The surface covered by the binder in this example lay across helices, strands and connecting loops of a transcriptional regulator from Actinomycetes. The target had this sequence: MEFDNRLQDRQQWSIGESCSMSKVLELLSTKTAFQVVRELFFGTRRFEDFAERIATSAPAVSRALKQLEAAGIVARVPYREPGKRVRDEYRLTEAGEDFLPVFMSLVQWGDTYLQDGPAPLSFVDAATGRAVGVCVTTDIDAPGKRSADIQIQPRDWLERRATGRTTHESGSRARSPQQRSGGALLAGDPRGA

The starting design, a 90-residue minibinder that could not be placed reliably on the target, had this one: GDFNFDADLTAEELLEILEQLPSMSEEDLDALAEYFGFEDADELIENPEEIVDVVIDFGDVKGEFDDEEEWEEFAEEAYEVLEESFEERQ

Each variant was made from the best design so far, called the parent, and compared with it; all mutations were in the binder. The structures and outcomes are computed predictions, and none was tested by experiment.

Due to Tyr35Phe/Phe36Tyr/Asp53Glu/Val61Arg, the predicted interaction was undermined. These mutations moved a hydroxyl between neighboring rings in the binder's helix 2, and lengthened an acid and added a positive charge in helix 4. Neither parent nor variant had a dependable pose, so no contact could explain the loss.

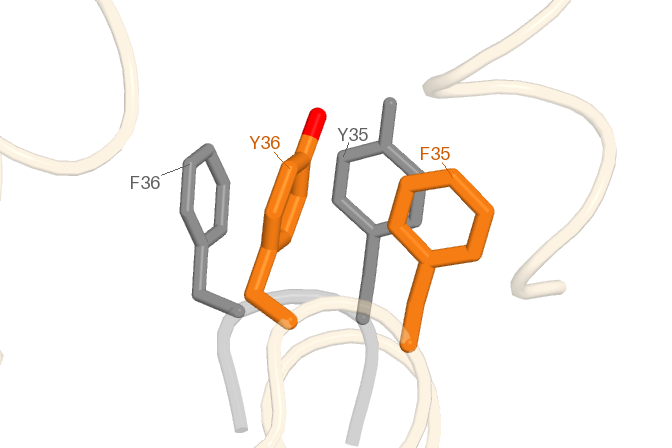
Tyr35Phe/Phe36Tyr, with old side chains in gray and new ones in orange; target residues, blue in the close-ups, are here too distant to be drawn. Dashes in these pictures mark polar contacts in a single prediction; the text counts only contacts that most of the models share.

With Tyr35Asp/Phe36Arg/Asp57Leu installed, the design was predicted to be an inferior binder. The same aromatic pair became charged, while an acid in helix 4 became hydrophobic. Again there was no reliable complex to interpret, and the starting design remained the parent.

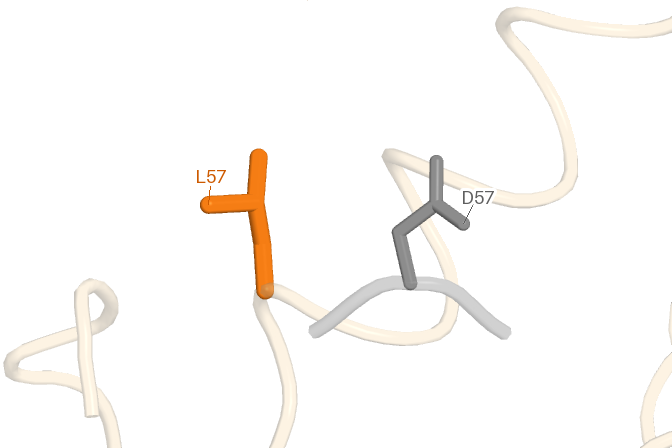
Asp57Leu, with the parent laid onto the variant's pose and no target residue near enough to draw.

Phe38Tyr, applied to this parent, yielded a tighter predicted binder. A defined pose emerged, in which the new tyrosine, in the loop after helix 2, rested against target Arg63. Tyrosine suits an arginine neighbor, offering a flat ring with a polar edge that tolerates water, although no hydrogen bond was seen for the added hydroxyl. The mutation was carried forward.

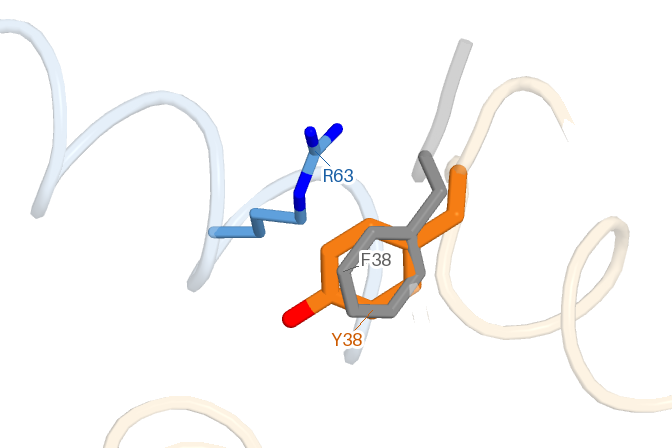
Phe38Tyr beside target Arg63.

When Gly37Ser/Glu43Asp/Val61Ile/Trp71Tyr was introduced, the modelled complex was weaker, and its pose became uncertain. In the parent, the backbone of loop residue Gly37 had hydrogen-bonded to target Arg63, and Glu43 in helix 3 had formed a salt bridge with it. Binder Val61 had lain against target Phe47 and Glu48, and binder Trp71, in helix 5, against target Arg85. Each seemingly mild mutation thus altered an interface residue, and none could be blamed alone.

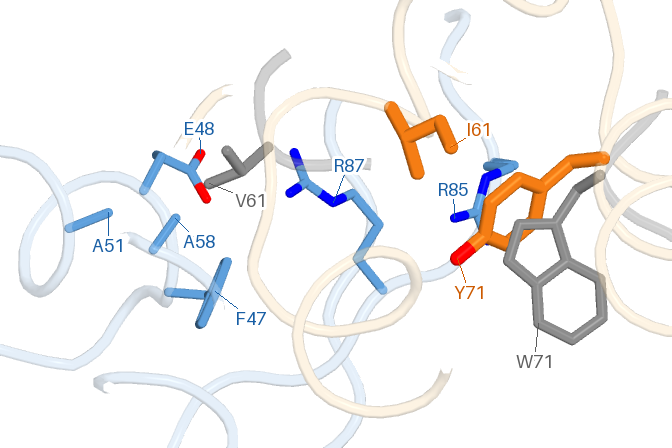
Val61Ile/Trp71Tyr on the parent's pose, with target residues including Phe47, Glu48 and Arg85.

The effect of Asp60Ala was a large reduction in predicted target engagement. Asp60, in helix 4, had formed a salt bridge with Arg85 in a target loop. Alanine has no charge to offer, and the variant had no trustworthy placement, suggesting that this ion pair helped to hold the binder in position.

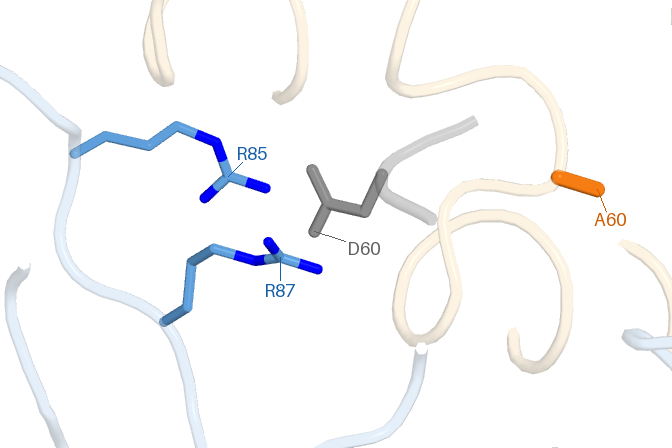
Asp60Ala on the parent's pose, near target Arg85 and Arg87.

With Val61Gln, predicted binding improved over the parent. Glutamine kept valine's contact with target Phe47, gave up that with Glu48, and added a backbone hydrogen bond to target Arg87. The pose shifted: binder Asp57 gained a salt bridge with target Arg76, and binder Phe58 met target Phe47, while binder Glu53 was not yet present and its predecessor Asp53 drew back from target Lys66. Binder Val54 and Glu68 also left target Ser62 and Arg85, respectively. A longer, neutral, polar side chain apparently suited this partly aromatic, partly polar patch, and the variant became the parent.

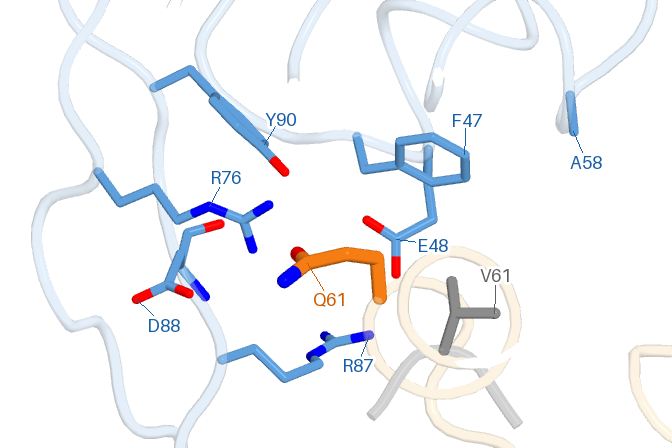
Val61Gln among target residues including Phe47, Glu48, Arg87 and Tyr90.

Due to Gly1Tyr/Phe3Met/Asp30Tyr, the computed interaction was severely undermined, and no clear pose remained. None of the original residues, in the amino-terminal loop and helix 2, had made lasting contact with the target, so the contacts did not explain the result.

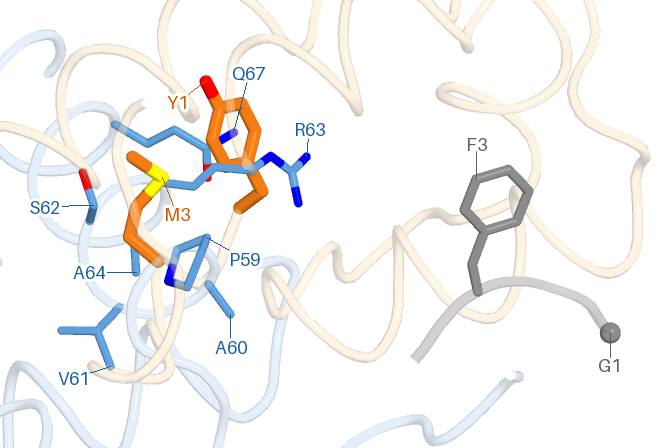
Gly1Tyr/Phe3Met on the parent's pose, with target residues including Pro59, Ser62 and Arg63.

With Asp6Asn/Glu16Leu/Glu50Lys installed, the design proved a far inferior binder in the model and lost its defined pose. Asp6, in the first loop, and Glu16, in helix 1, had no persistent target partners. Glu50, in helix 4, had packed against target Arg63, formed a salt bridge with it and hydrogen-bonded to target Gln67. Reversing the charge beside an arginine was the likeliest cause, though it was not tested separately.

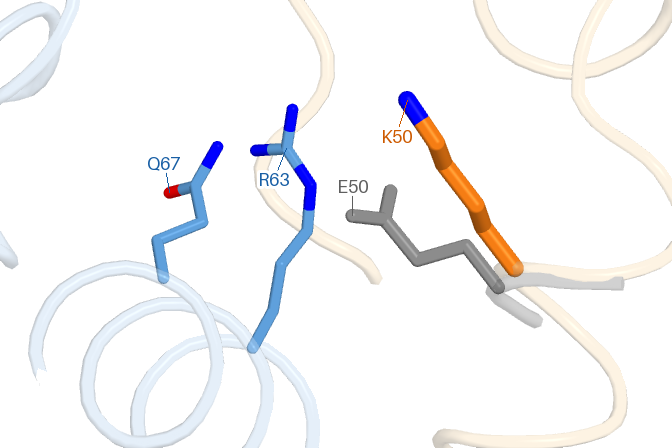
Glu50Lys with target Arg63 and Gln67.

Ala7Asn/Tyr35Leu/Asp53Glu yielded a binder predicted to be tighter than the parent. Like the tyrosine before it, Leu35 touched target Pro59 and made a backbone hydrogen bond to target Ser57. It no longer packed against that serine, but gained a hydrogen bond between its backbone and that of target Ala60, perhaps because a smaller side chain let the chains approach. Binder Asn7 newly grazed target Ala58, and binder Glu53, like the aspartate, only brushed target Lys66. As the pose shifted, binder Phe58 and Gln61 settled against target Ser62, binder Val54 left target Pro59, and binder Asp60 came near the like charge of target Asp88. All three mutations were kept, with their separate contributions unresolved.

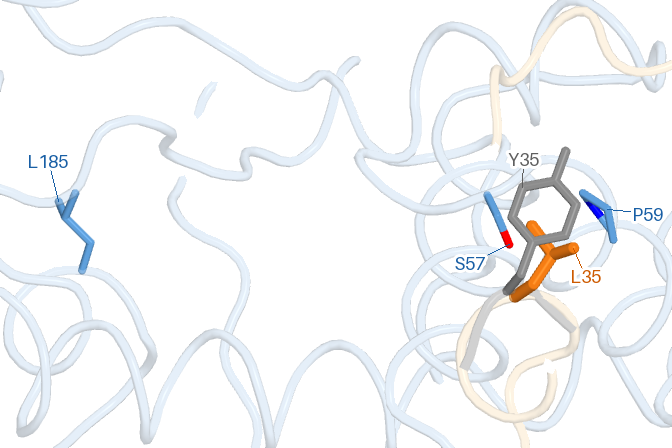
Tyr35Leu with target Ser57, Pro59 and Leu185.

When Asp66His was introduced, the predicted complex was much weaker. Asp66, in the loop after helix 4, had only skimmed target Arg85, and histidine found no steady partner. The binder moved, separating its Gln61 from packing with target Ser62, though also easing its Asp60 away from target Asp88. These changes hardly accounted for so large a loss; a negative charge near the arginine may have mattered even without close contact.

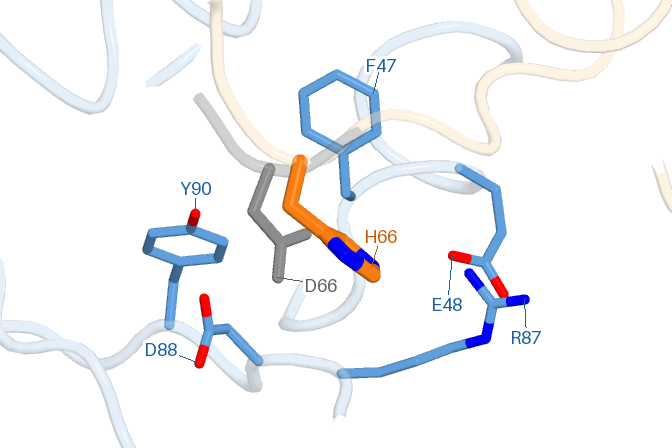
Asp66His, with the parent laid onto the variant's pose and target residues including Phe47, Arg87 and Asp88.

Under Leu14Tyr/Leu35Glu/Asp57Glu/Phe65Asp, computed engagement was greatly reduced. Binder position 14, in helix 1, still touched target Pro59, but Glu35 exchanged that proline for packing on target Ser57 and lost the backbone bond with target Ala60. Binder Glu57 traded the aspartate's salt bridges with target Lys66 and Arg76 for contact with target Phe47 and a hydrogen bond to target Tyr90. Binder loop position 65 lost its backbone hydrogen bond to target Arg85, and binder Phe58 and Gln61 disengaged from target Ser62. Any of these losses might have outweighed the packing gained elsewhere in helix 4.

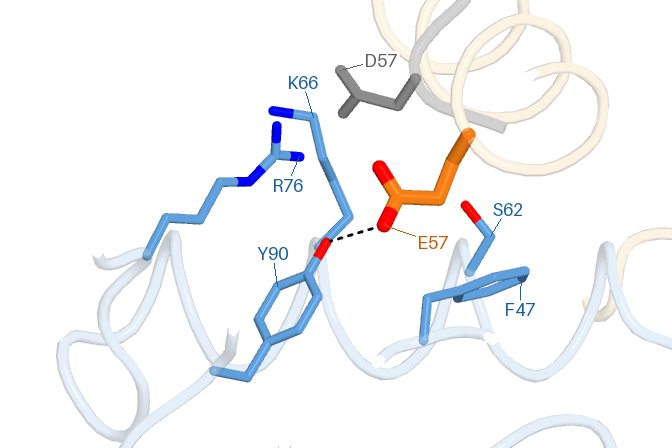
Asp57Glu with target Phe47, Ser62, Lys66, Arg76 and Tyr90.

With Asp57Asn alone, predicted binding deteriorated sharply, and the binder could no longer be placed with confidence. Asparagine has nearly the shape of aspartate but no charge, which pointed to the salt bridges with target Lys66 and Arg76 as the main contribution of this position.

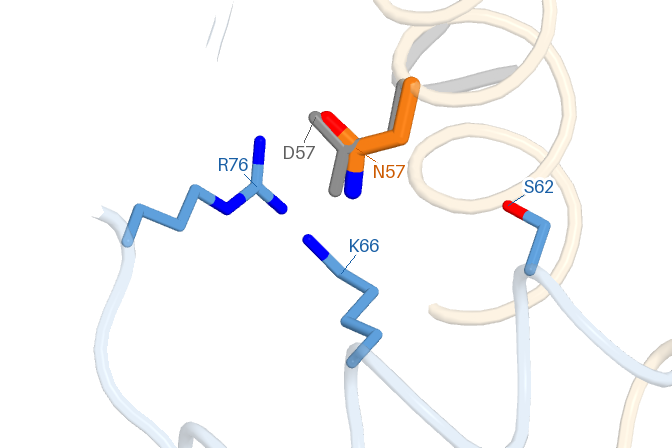
Asp57Asn on the parent's pose, near target Ser62, Lys66 and Arg76.

Due to Asn7Gln/Glu43Gln/Gln61Arg/Asp66Asn, the modelled interaction was badly undermined, leaving no reliable pose. Binder Asn7 and Asp66 had made only glancing contacts, but neutralizing Glu43 removed a salt-bridge partner of target Arg63. Binder Gln61 had packed against target Phe47 and Ser62 and hydrogen-bonded to target Ser62, Tyr90 and Arg87, an arrangement that arginine might not fit. The set also made the binder less negative opposite a basic surface, so several explanations remained open.

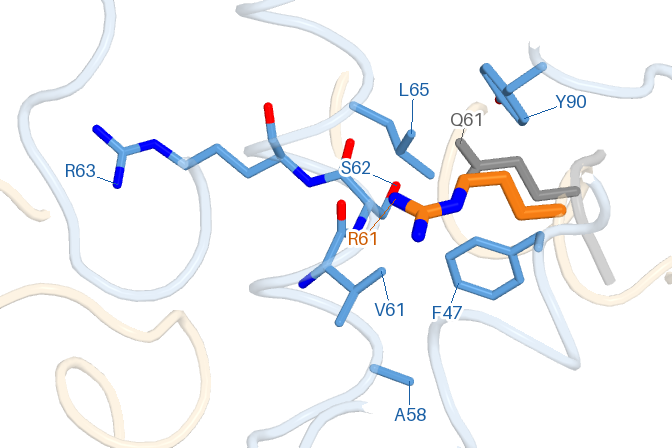
Gln61Arg on the parent's pose, with target residues including Phe47, Ser62 and Tyr90.

With Ser25Thr/Asp67Thr/Glu68Asp/Val81Arg installed, the design was predicted to be a superior binder. In helix 5, Glu68 had lacked a steady partner, whereas the shorter Asp68 formed a salt bridge with target Arg85. Binder loop position 67 still only brushed that arginine, binder positions 25 and 81 remained without lasting contacts, and binder Glu53 now packed against target Lys66. The new ion pair was a plausible, though unisolated, source of the gain. This variant became the parent.

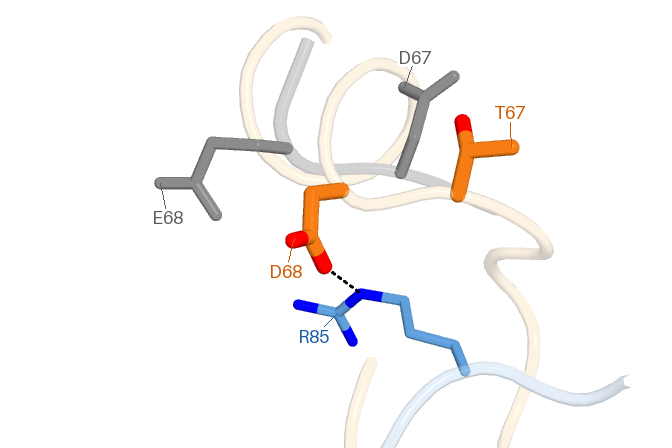
Asp67Thr/Glu68Asp beside target Arg85.

Asp66Glu, applied to this design, yielded a binder predicted to be about equivalent. Glutamate grazed target Arg85 as aspartate had. Its tolerance, set against the losses with histidine and with the set containing asparagine, was consistent with a preference for negative charge here. The parent was retained.

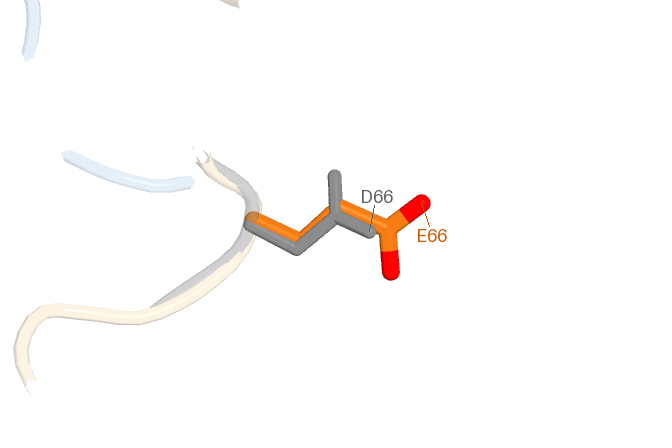
Asp66Glu, with no target residue near enough to draw.

When Gly37Trp was introduced, the computed complex was far weaker. Tryptophan preserved the backbone hydrogen bond to target Arg63, and added packing against target Lys31 and Ala60 and a hydrogen bond to target Thr32. However, binder Leu35 lost its backbone bond with target Ala60, and binder Gln61 its packing against target Ser62. The bulky ring probably disturbed a close fit that was worth more than its new contacts.

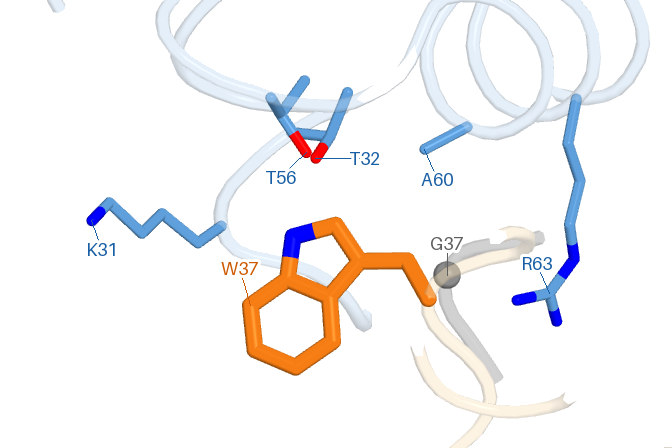
Gly37Trp with target Lys31, Thr32, Thr56, Ala60 and Arg63.

With Asp2Lys, predicted binding held roughly steady. Neither residue at this amino-terminal loop position made sustained contact with the target, which probably explained why reversing the charge mattered so little. The mutation was not kept.

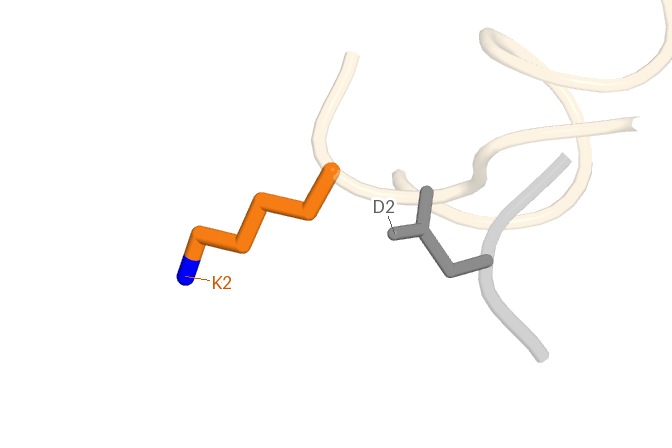
Asp2Lys, with the parent laid onto the variant's pose and no target residue near enough to draw.

The best design overall combined Phe38Tyr, Val61Gln, Ala7Asn/Tyr35Leu/Asp53Glu and Ser25Thr/Asp67Thr/Glu68Asp/Val81Arg. It had a confidently modelled interface and was predicted to bind far better than the starting design. Its sequence was: GDFNFDNDLTAEELLEILEQLPSMTEEDLDALAELFGYEDADELIENPEEIVEVVIDFGDQKGEFDTDEEWEEFAEEAYERLEESFEERQ

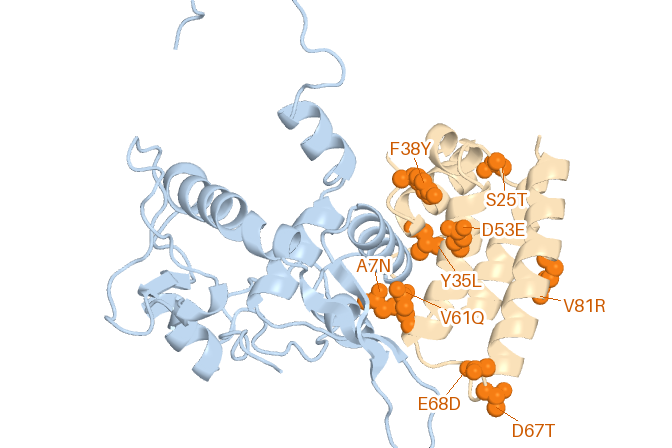
The final complex, with the target in pale blue, the binder in pale orange and side chains that differ from the start as orange spheres.

Against this target, the predictions favored a binder that met basic side chains with well-placed acids. Binder Asp57 paired with target Lys66 and Arg76, binder Asp60 and Asp68 with target Arg85, and binder Glu43 and Glu50 with target Arg63. Single mutations gave the firmest support for Asp57 and Asp60, and suggested that either acid served at binder position 66.

Among these charges, the predictions favored a close, uncharged fit: tyrosine at binder position 38 against target Arg63, and glutamine at 61 against target Phe47, Ser62 and Tyr90. Binder Leu14, Leu35, Phe36 and Phe58 gave target Pro59 a hydrophobic cover, and binder Trp71 lay against target Arg85, although none of these was tested alone. The changes to avoid were neutralizing the acids at binder positions 57, 60 and 66, putting bulk in place of Gly37 and, on the weaker evidence of combined mutations, placing an acid at 35 or a positive charge at 50 or 61.